# Fitting an antibody to a cupin surface

A tryptophan side chain offers a broad, flat surface in a site otherwise rich in charged residues and loops. It belongs to the target, a cupin type-2 domain-containing protein from Pseudomonadota, and the binder is an antibody Fv.

Target sequence: MTVVAHADQQREEWRAGVISRMQISALNGATQLCIFEQWLQPEAGPPTHWHPVEEVLTVLSGEAEMWIDEKHVVLAGGQSLIVAARQKHGFRNVGSGTLHVHAVLAAPIFEATFDGSAEPVRRWIPRQPGPNQAIGSIRQLR

Starting design: VH: QITLKESGPTLVKPTQTLTLTCTVSGFSLTSYGVNWIRQPPGKALEWLGVIYPKGGKVYNAAFMSRLTITKDNSKNQVVLTMNNMDPVDTATYYCARFEHSRYSITMDYWGQGTLVTVSS VL: DIQMTQSPSSLSASVGDRVTITCKASQDIYYMLAWYQQKPGKAPKLLIYDASKRFTGVPDRFSGSGYGTDFTFTISSLQPEDIATYFCQQLKLTPYTFGQGTKLEIK

All structures and effects here come from computation, not from experiment. Binder residues are marked VH or VL and numbered sequentially along each chain; unmarked residues are the target's. Each trial is compared with the working design, the best so far.

## Trial 1

What happens with VL Lys92 to Val and VL Tyr96 to Trp?

The variant is expected to be a much weaker binder. Both original residues meet Ala16, VL Lys92 by a backbone hydrogen bond and VL Tyr96 by packing. No reliable pose emerges, so crowding by the larger ring is only a guess.

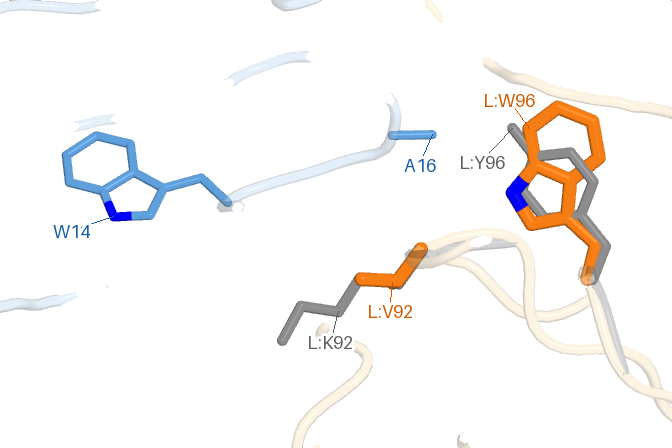
VL Lys92 to Val and VL Tyr96 to Trp, overlaid on the earlier pose near Trp14 and Ala16, with old side chains gray, new ones orange and target residues blue. Throughout, dashed lines are the polar contacts of just the one model drawn; the text follows the consensus of the predictions, so the two can differ.

## Trial 2

How do VH Tyr103 to His and VL Met32 to Glu fare?

A far weaker binder is expected. VH Tyr103 originally rests against Thr48 and Asp115, and VL Met32 against Arg15. Glutamate looks like a natural partner for that arginine, but the variant cannot be placed with confidence, and the contacts leave the loss unexplained.

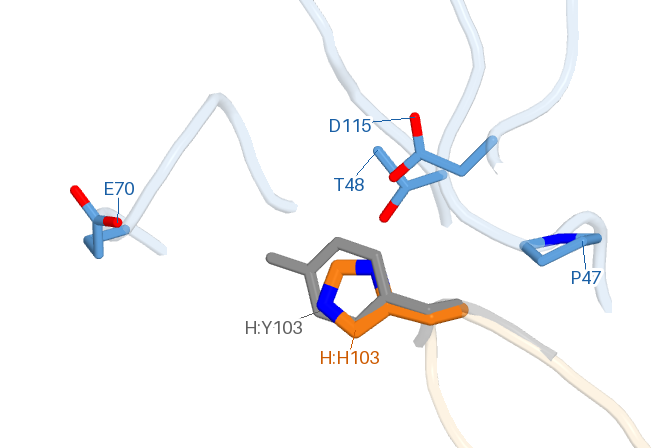
VH Tyr103 to His beside Pro47, Thr48 and Asp115.

## Trial 3

What follows from VH Arg102 to Glu with VL Tyr30 to Phe?

This pair is expected to make a much weaker binder, with no dependable pose. VH Arg102 lies on Trp67 and forms a salt bridge with Glu65, which a glutamate would probably repel. Phenylalanine also lacks the hydroxyl for VL Tyr30's hydrogen bond to Arg123.

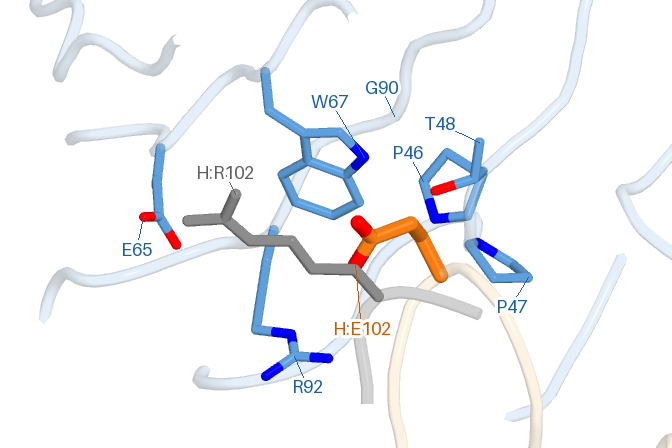
VH Arg102 to Glu, overlaid on the earlier pose near Thr48, Glu65 and Trp67.

## Trial 4

What about VH Ser101 to Glu and VL Tyr31 to Met?

The prediction is a far weaker binder. The VH Ser101 backbone bonds to Arg92, while VL Tyr31 sits against Phe114 and Ser117. The new contacts are uncertain, but flexible methionine may replace a flat ring poorly.

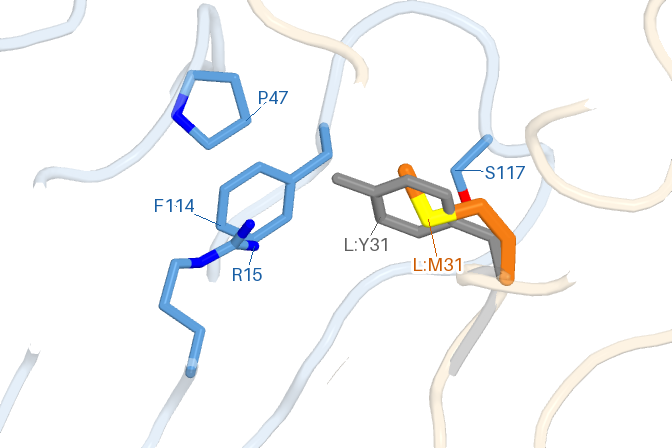
VL Tyr31 to Met, overlaid on the earlier pose near Arg15, Phe114 and Ser117.

## Trial 5

Where do VH His100 to Asp and VH Arg102 to Asn lead?

They give what is expected to be a much weaker binder, its placement unresolved. The original backbones bond to Arg92 and Thr48, respectively. Short, neutral asparagine cannot keep the Glu65 salt bridge, though either swap could be responsible.

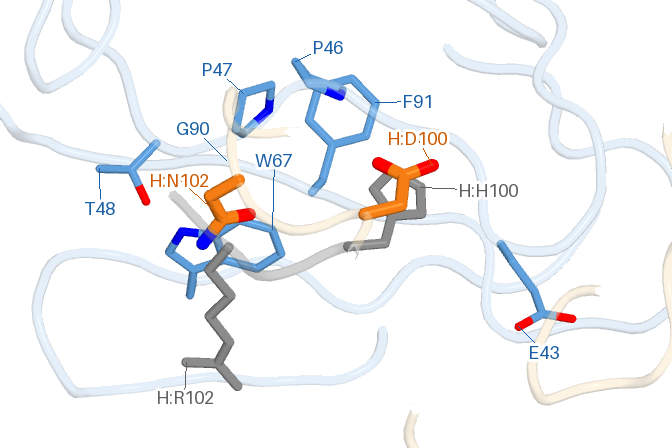
VH His100 to Asp and VH Arg102 to Asn, overlaid on the earlier pose near Glu43, Thr48 and Trp67.

## Trial 6

How do VH Lys54 to Arg and VL Tyr30 to Glu fare?

The variant is expected to be a stronger binder and becomes the working design. VH Arg54 keeps lysine's contacts with Glu43 and the Val94 backbone, and adds packing against Val94. VL Glu30 still touches Val121 and turns the hydrogen bond with Arg123 into a salt bridge.

Elsewhere, the VH Gly56 backbone gains a bond to Glu43, and VL Tyr67 loses its bond to the Pro120 backbone. Arginine's broader tip and the new charge pair may both help, but their effects cannot be separated.

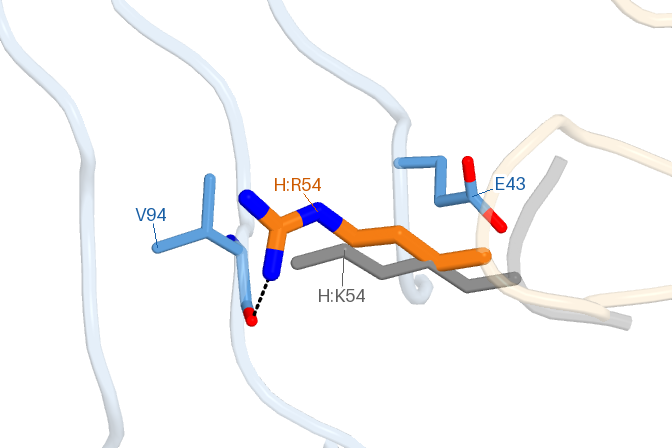
VH Lys54 to Arg beside Glu43 and Val94.

## Trial 7

What happens with VH Arg54 to Ser and VH Arg102 to Leu?

A much weaker binder is expected, and no trustworthy pose is found. Serine is probably too short to span Glu43 and Val94 as arginine does. Leucine might cover Trp67 but offers Glu65 no charge.

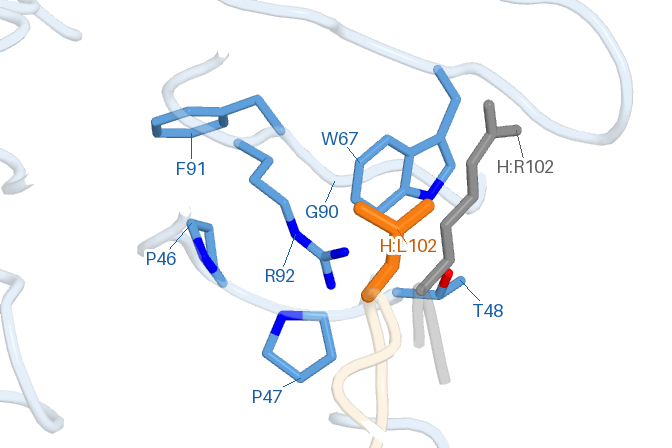
VH Arg102 to Leu, overlaid on the earlier pose near Thr48, Trp67 and Arg92.

## Trial 8

What comes of VH Arg54 to Lys with VL Met32 to Glu?

The result is expected to be a far weaker binder, with no settled pose. Lysine reaches Glu43 and Val94 in the starting design, so suspicion falls on replacing the methionine against Arg15, as in trial 2. Neither trial isolates that swap.

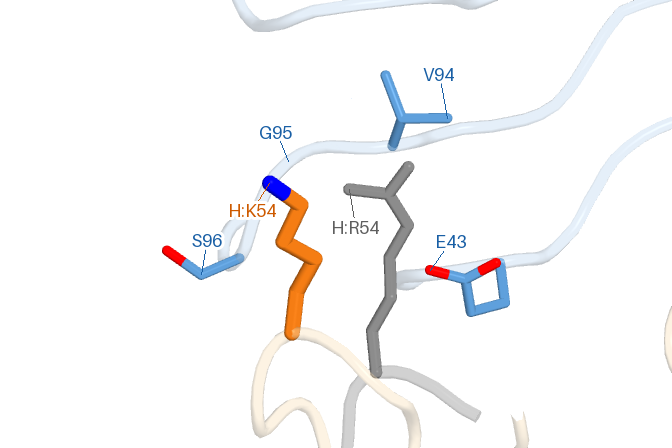
VH Arg54 to Lys beside Glu43, Val94 and Gly95.

## Trial 9

What about VH Tyr103 to Ser and VL Lys53 to Tyr?

This variant is expected to bind about equally well, so the working design stays. VH Ser103 gives up tyrosine's packing on Thr48 and only grazes Pro47 and Asp115. VL Tyr53 stays against Gly116 but drops lysine's bond to the Asp115 backbone. These contacts seem dispensable, unless the swaps offset each other.

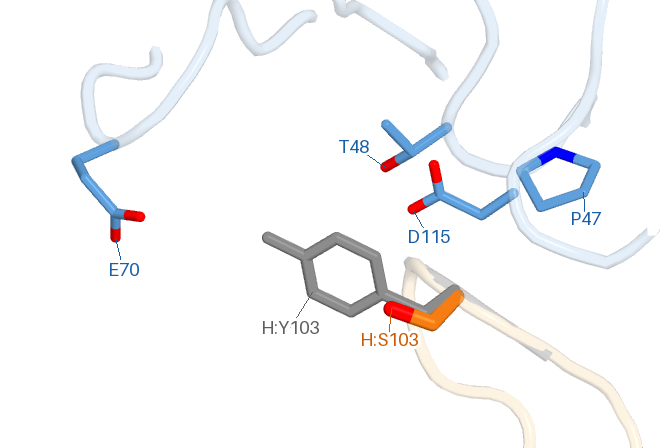
VH Tyr103 to Ser beside Pro47, Thr48 and Asp115.

## Trial 10

Where do VL Tyr31 to Phe and VL Leu93 to Thr lead?

Together they are expected to make a much weaker binder, with no reliable placement. In the working design VL Tyr31 hydrogen-bonds to Arg15, and VL Leu93 leans on Glu13 and Arg15. Removing the hydroxyl and shortening the leucine may both loosen the hold on that arginine.

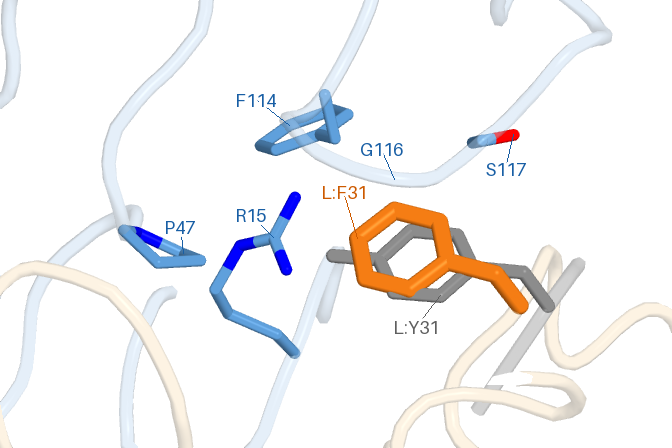
VL Tyr31 to Phe beside Arg15, Phe114 and Ser117.

## Trial 11

What follows from VH Arg54 to Asn and VL Tyr96 to Phe?

A weaker binder is expected. VL Phe96 still meets Ala16, but the pose shifts, and VH Asn54 trades Glu43 and Val94 for a bond to Gln41 and packing on Pro42. VH Tyr52 and VH Gly56 also lose Glu43, and the new contacts apparently fail to compensate.

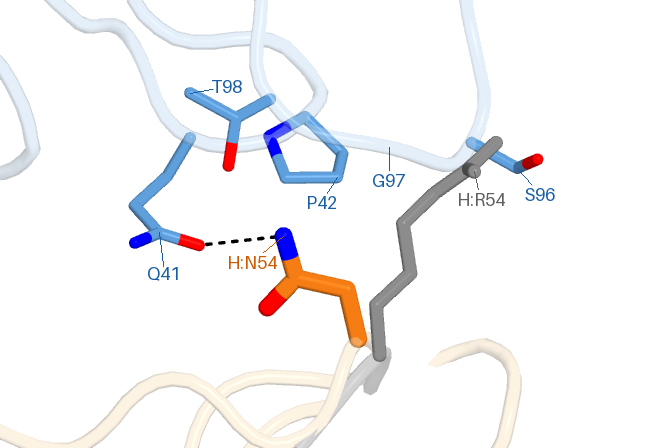
VH Arg54 to Asn near Gln41 and Pro42, with the old binder overlaid on the new pose.

## Trial 12

How do VL Glu30 to Asn and VL Tyr31 to Thr fare?

The variant is expected to be a far weaker binder. Its pose is uncertain, but neutral asparagine cannot form the Arg123 salt bridge, and threonine probably cannot reach both Arg15 and Phe114 as tyrosine does.

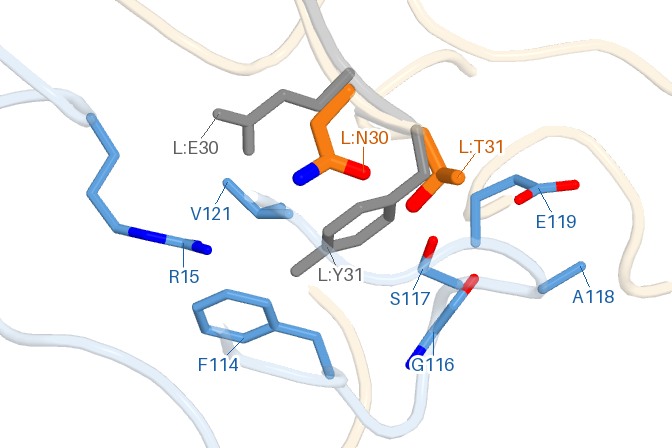
VL Glu30 to Asn and VL Tyr31 to Thr, overlaid on the earlier pose near Arg15, Phe114 and Val121.

## Trial 13

What happens with VH Arg54 to Tyr and VL Leu93 to His?

The prediction is a much weaker binder without a dependable pose. Rigid rings may fit poorly where arginine follows Glu43 and Val94, or where leucine meets Glu13 and Arg15.

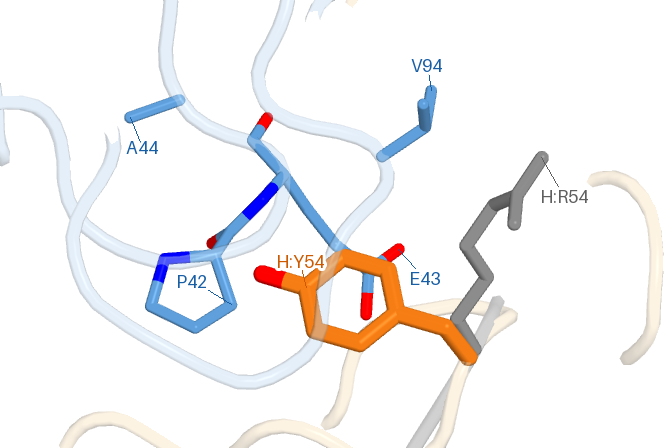
VH Arg54 to Tyr, overlaid on the earlier pose near Glu43 and Val94.

## Trial 14

What comes of VH Arg54 to Ile with VH His100 to Glu?

A far weaker binder is expected, and its contacts are unresolved. Isoleucine's side chain cannot bond to the Val94 backbone. VH His100 contacts Arg92 and the Glu43 backbone, so glutamate there might be repelled by Glu43.

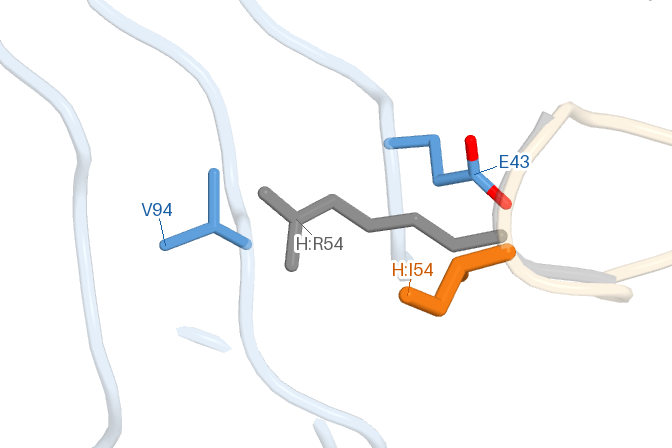
VH Arg54 to Ile, overlaid on the earlier pose near Glu43 and Val94.

## Trial 15

What about VL Tyr31 to Glu and VL Lys53 to Val?

This is expected to be a much weaker binder. VL Glu31 bonds to Ser117 but loses tyrosine's bond to Arg15 and its packing on Phe114, Gly116 and Ser117. VL Val53 makes no lasting contact, and VL Asp50 also leaves Gly116. Uncovering this loop is a plausible cause.

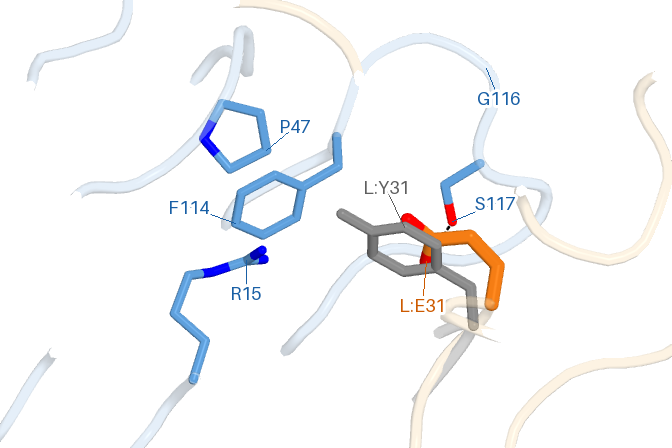
VL Tyr31 to Glu beside Arg15, Phe114, Gly116 and Ser117.

## Trial 16

Where do VH Arg102 to Tyr and VH Ile105 to Val lead?

They are expected to yield a far weaker binder, with no convincing pose. VH Ile105 only brushes Arg15, making the arginine the likelier loss. Tyrosine could stack on Trp67 but cannot form a salt bridge with Glu65.

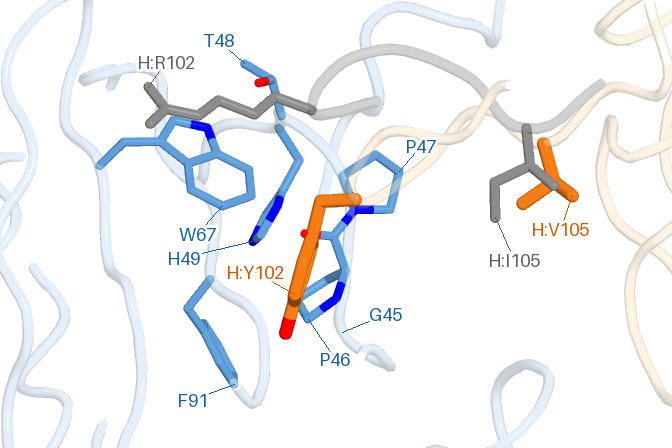
VH Arg102 to Tyr and VH Ile105 to Val, overlaid on the earlier pose near Thr48 and Trp67.

## Trial 17

What follows from VH Gly56 to Tyr and VH His100 to Ile?

A stronger binder is expected, and both swaps are kept. VH Tyr56 retains the backbone bond to Glu43 and lies against Gln41, Pro42 and Glu43, where glycine has no side chain to offer. VH Ile100 loses histidine's hydrogen bonds and scarcely reaches Arg92. The added packing may explain the gain, though neither swap is tested alone.

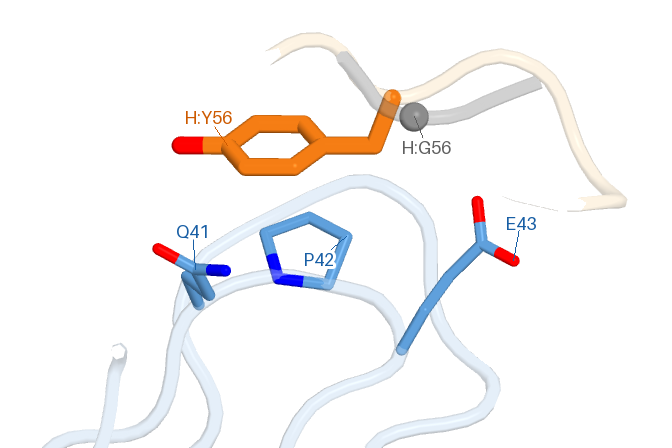
VH Gly56 to Tyr beside Gln41, Pro42 and Glu43.

## What this target wants

The best design carries VH Arg54, VH Tyr56, VH Ile100 and VL Glu30. It is expected to be a much stronger binder than the starting design, and its interface is modelled with confidence.

Final design: VH: QITLKESGPTLVKPTQTLTLTCTVSGFSLTSYGVNWIRQPPGKALEWLGVIYPRGYKVYNAAFMSRLTITKDNSKNQVVLTMNNMDPVDTATYYCARFEISRYSITMDYWGQGTLVTVSS VL: DIQMTQSPSSLSASVGDRVTITCKASQDIEYMLAWYQQKPGKAPKLLIYDASKRFTGVPDRFSGSGYGTDFTFTISSLQPEDIATYFCQQLKLTPYTFGQGTKLEIK

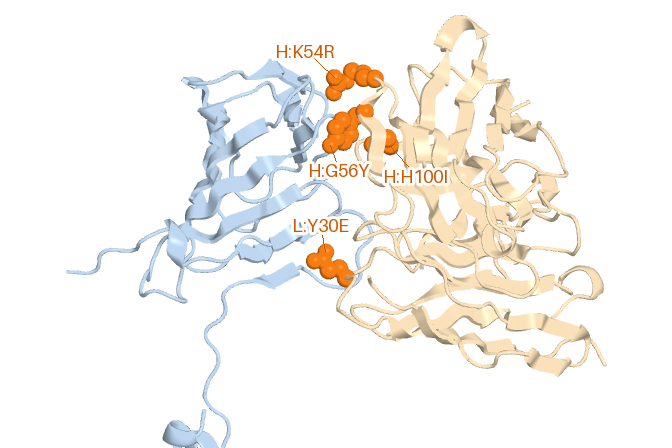
The final complex, with the target pale blue, the binder pale orange and side chains that differ from the start as orange spheres.

Because the swaps come in pairs, preferences at single positions are inferences. The predictions favor matched charges: arginine at VH 102 over Trp67 and Glu65, and glutamate at VL 30 facing Arg123. Around Glu43, they favor a long, hydrogen-bonding arginine at VH 54 and an aromatic ring at VH 56. Around Arg15, they favor tyrosine at VL 31, with nonpolar methionine at VL 32 and leucine at VL 93. VL Lys92 and VL Tyr96 are best left against Ala16.

VH 103 and VL 53 appear more tolerant, and VH 100 accepts isoleucine. The predictions argue against replacing either interface arginine in VH, removing the ring or hydroxyl at VL 31, or adding an acidic residue merely because a target arginine is nearby.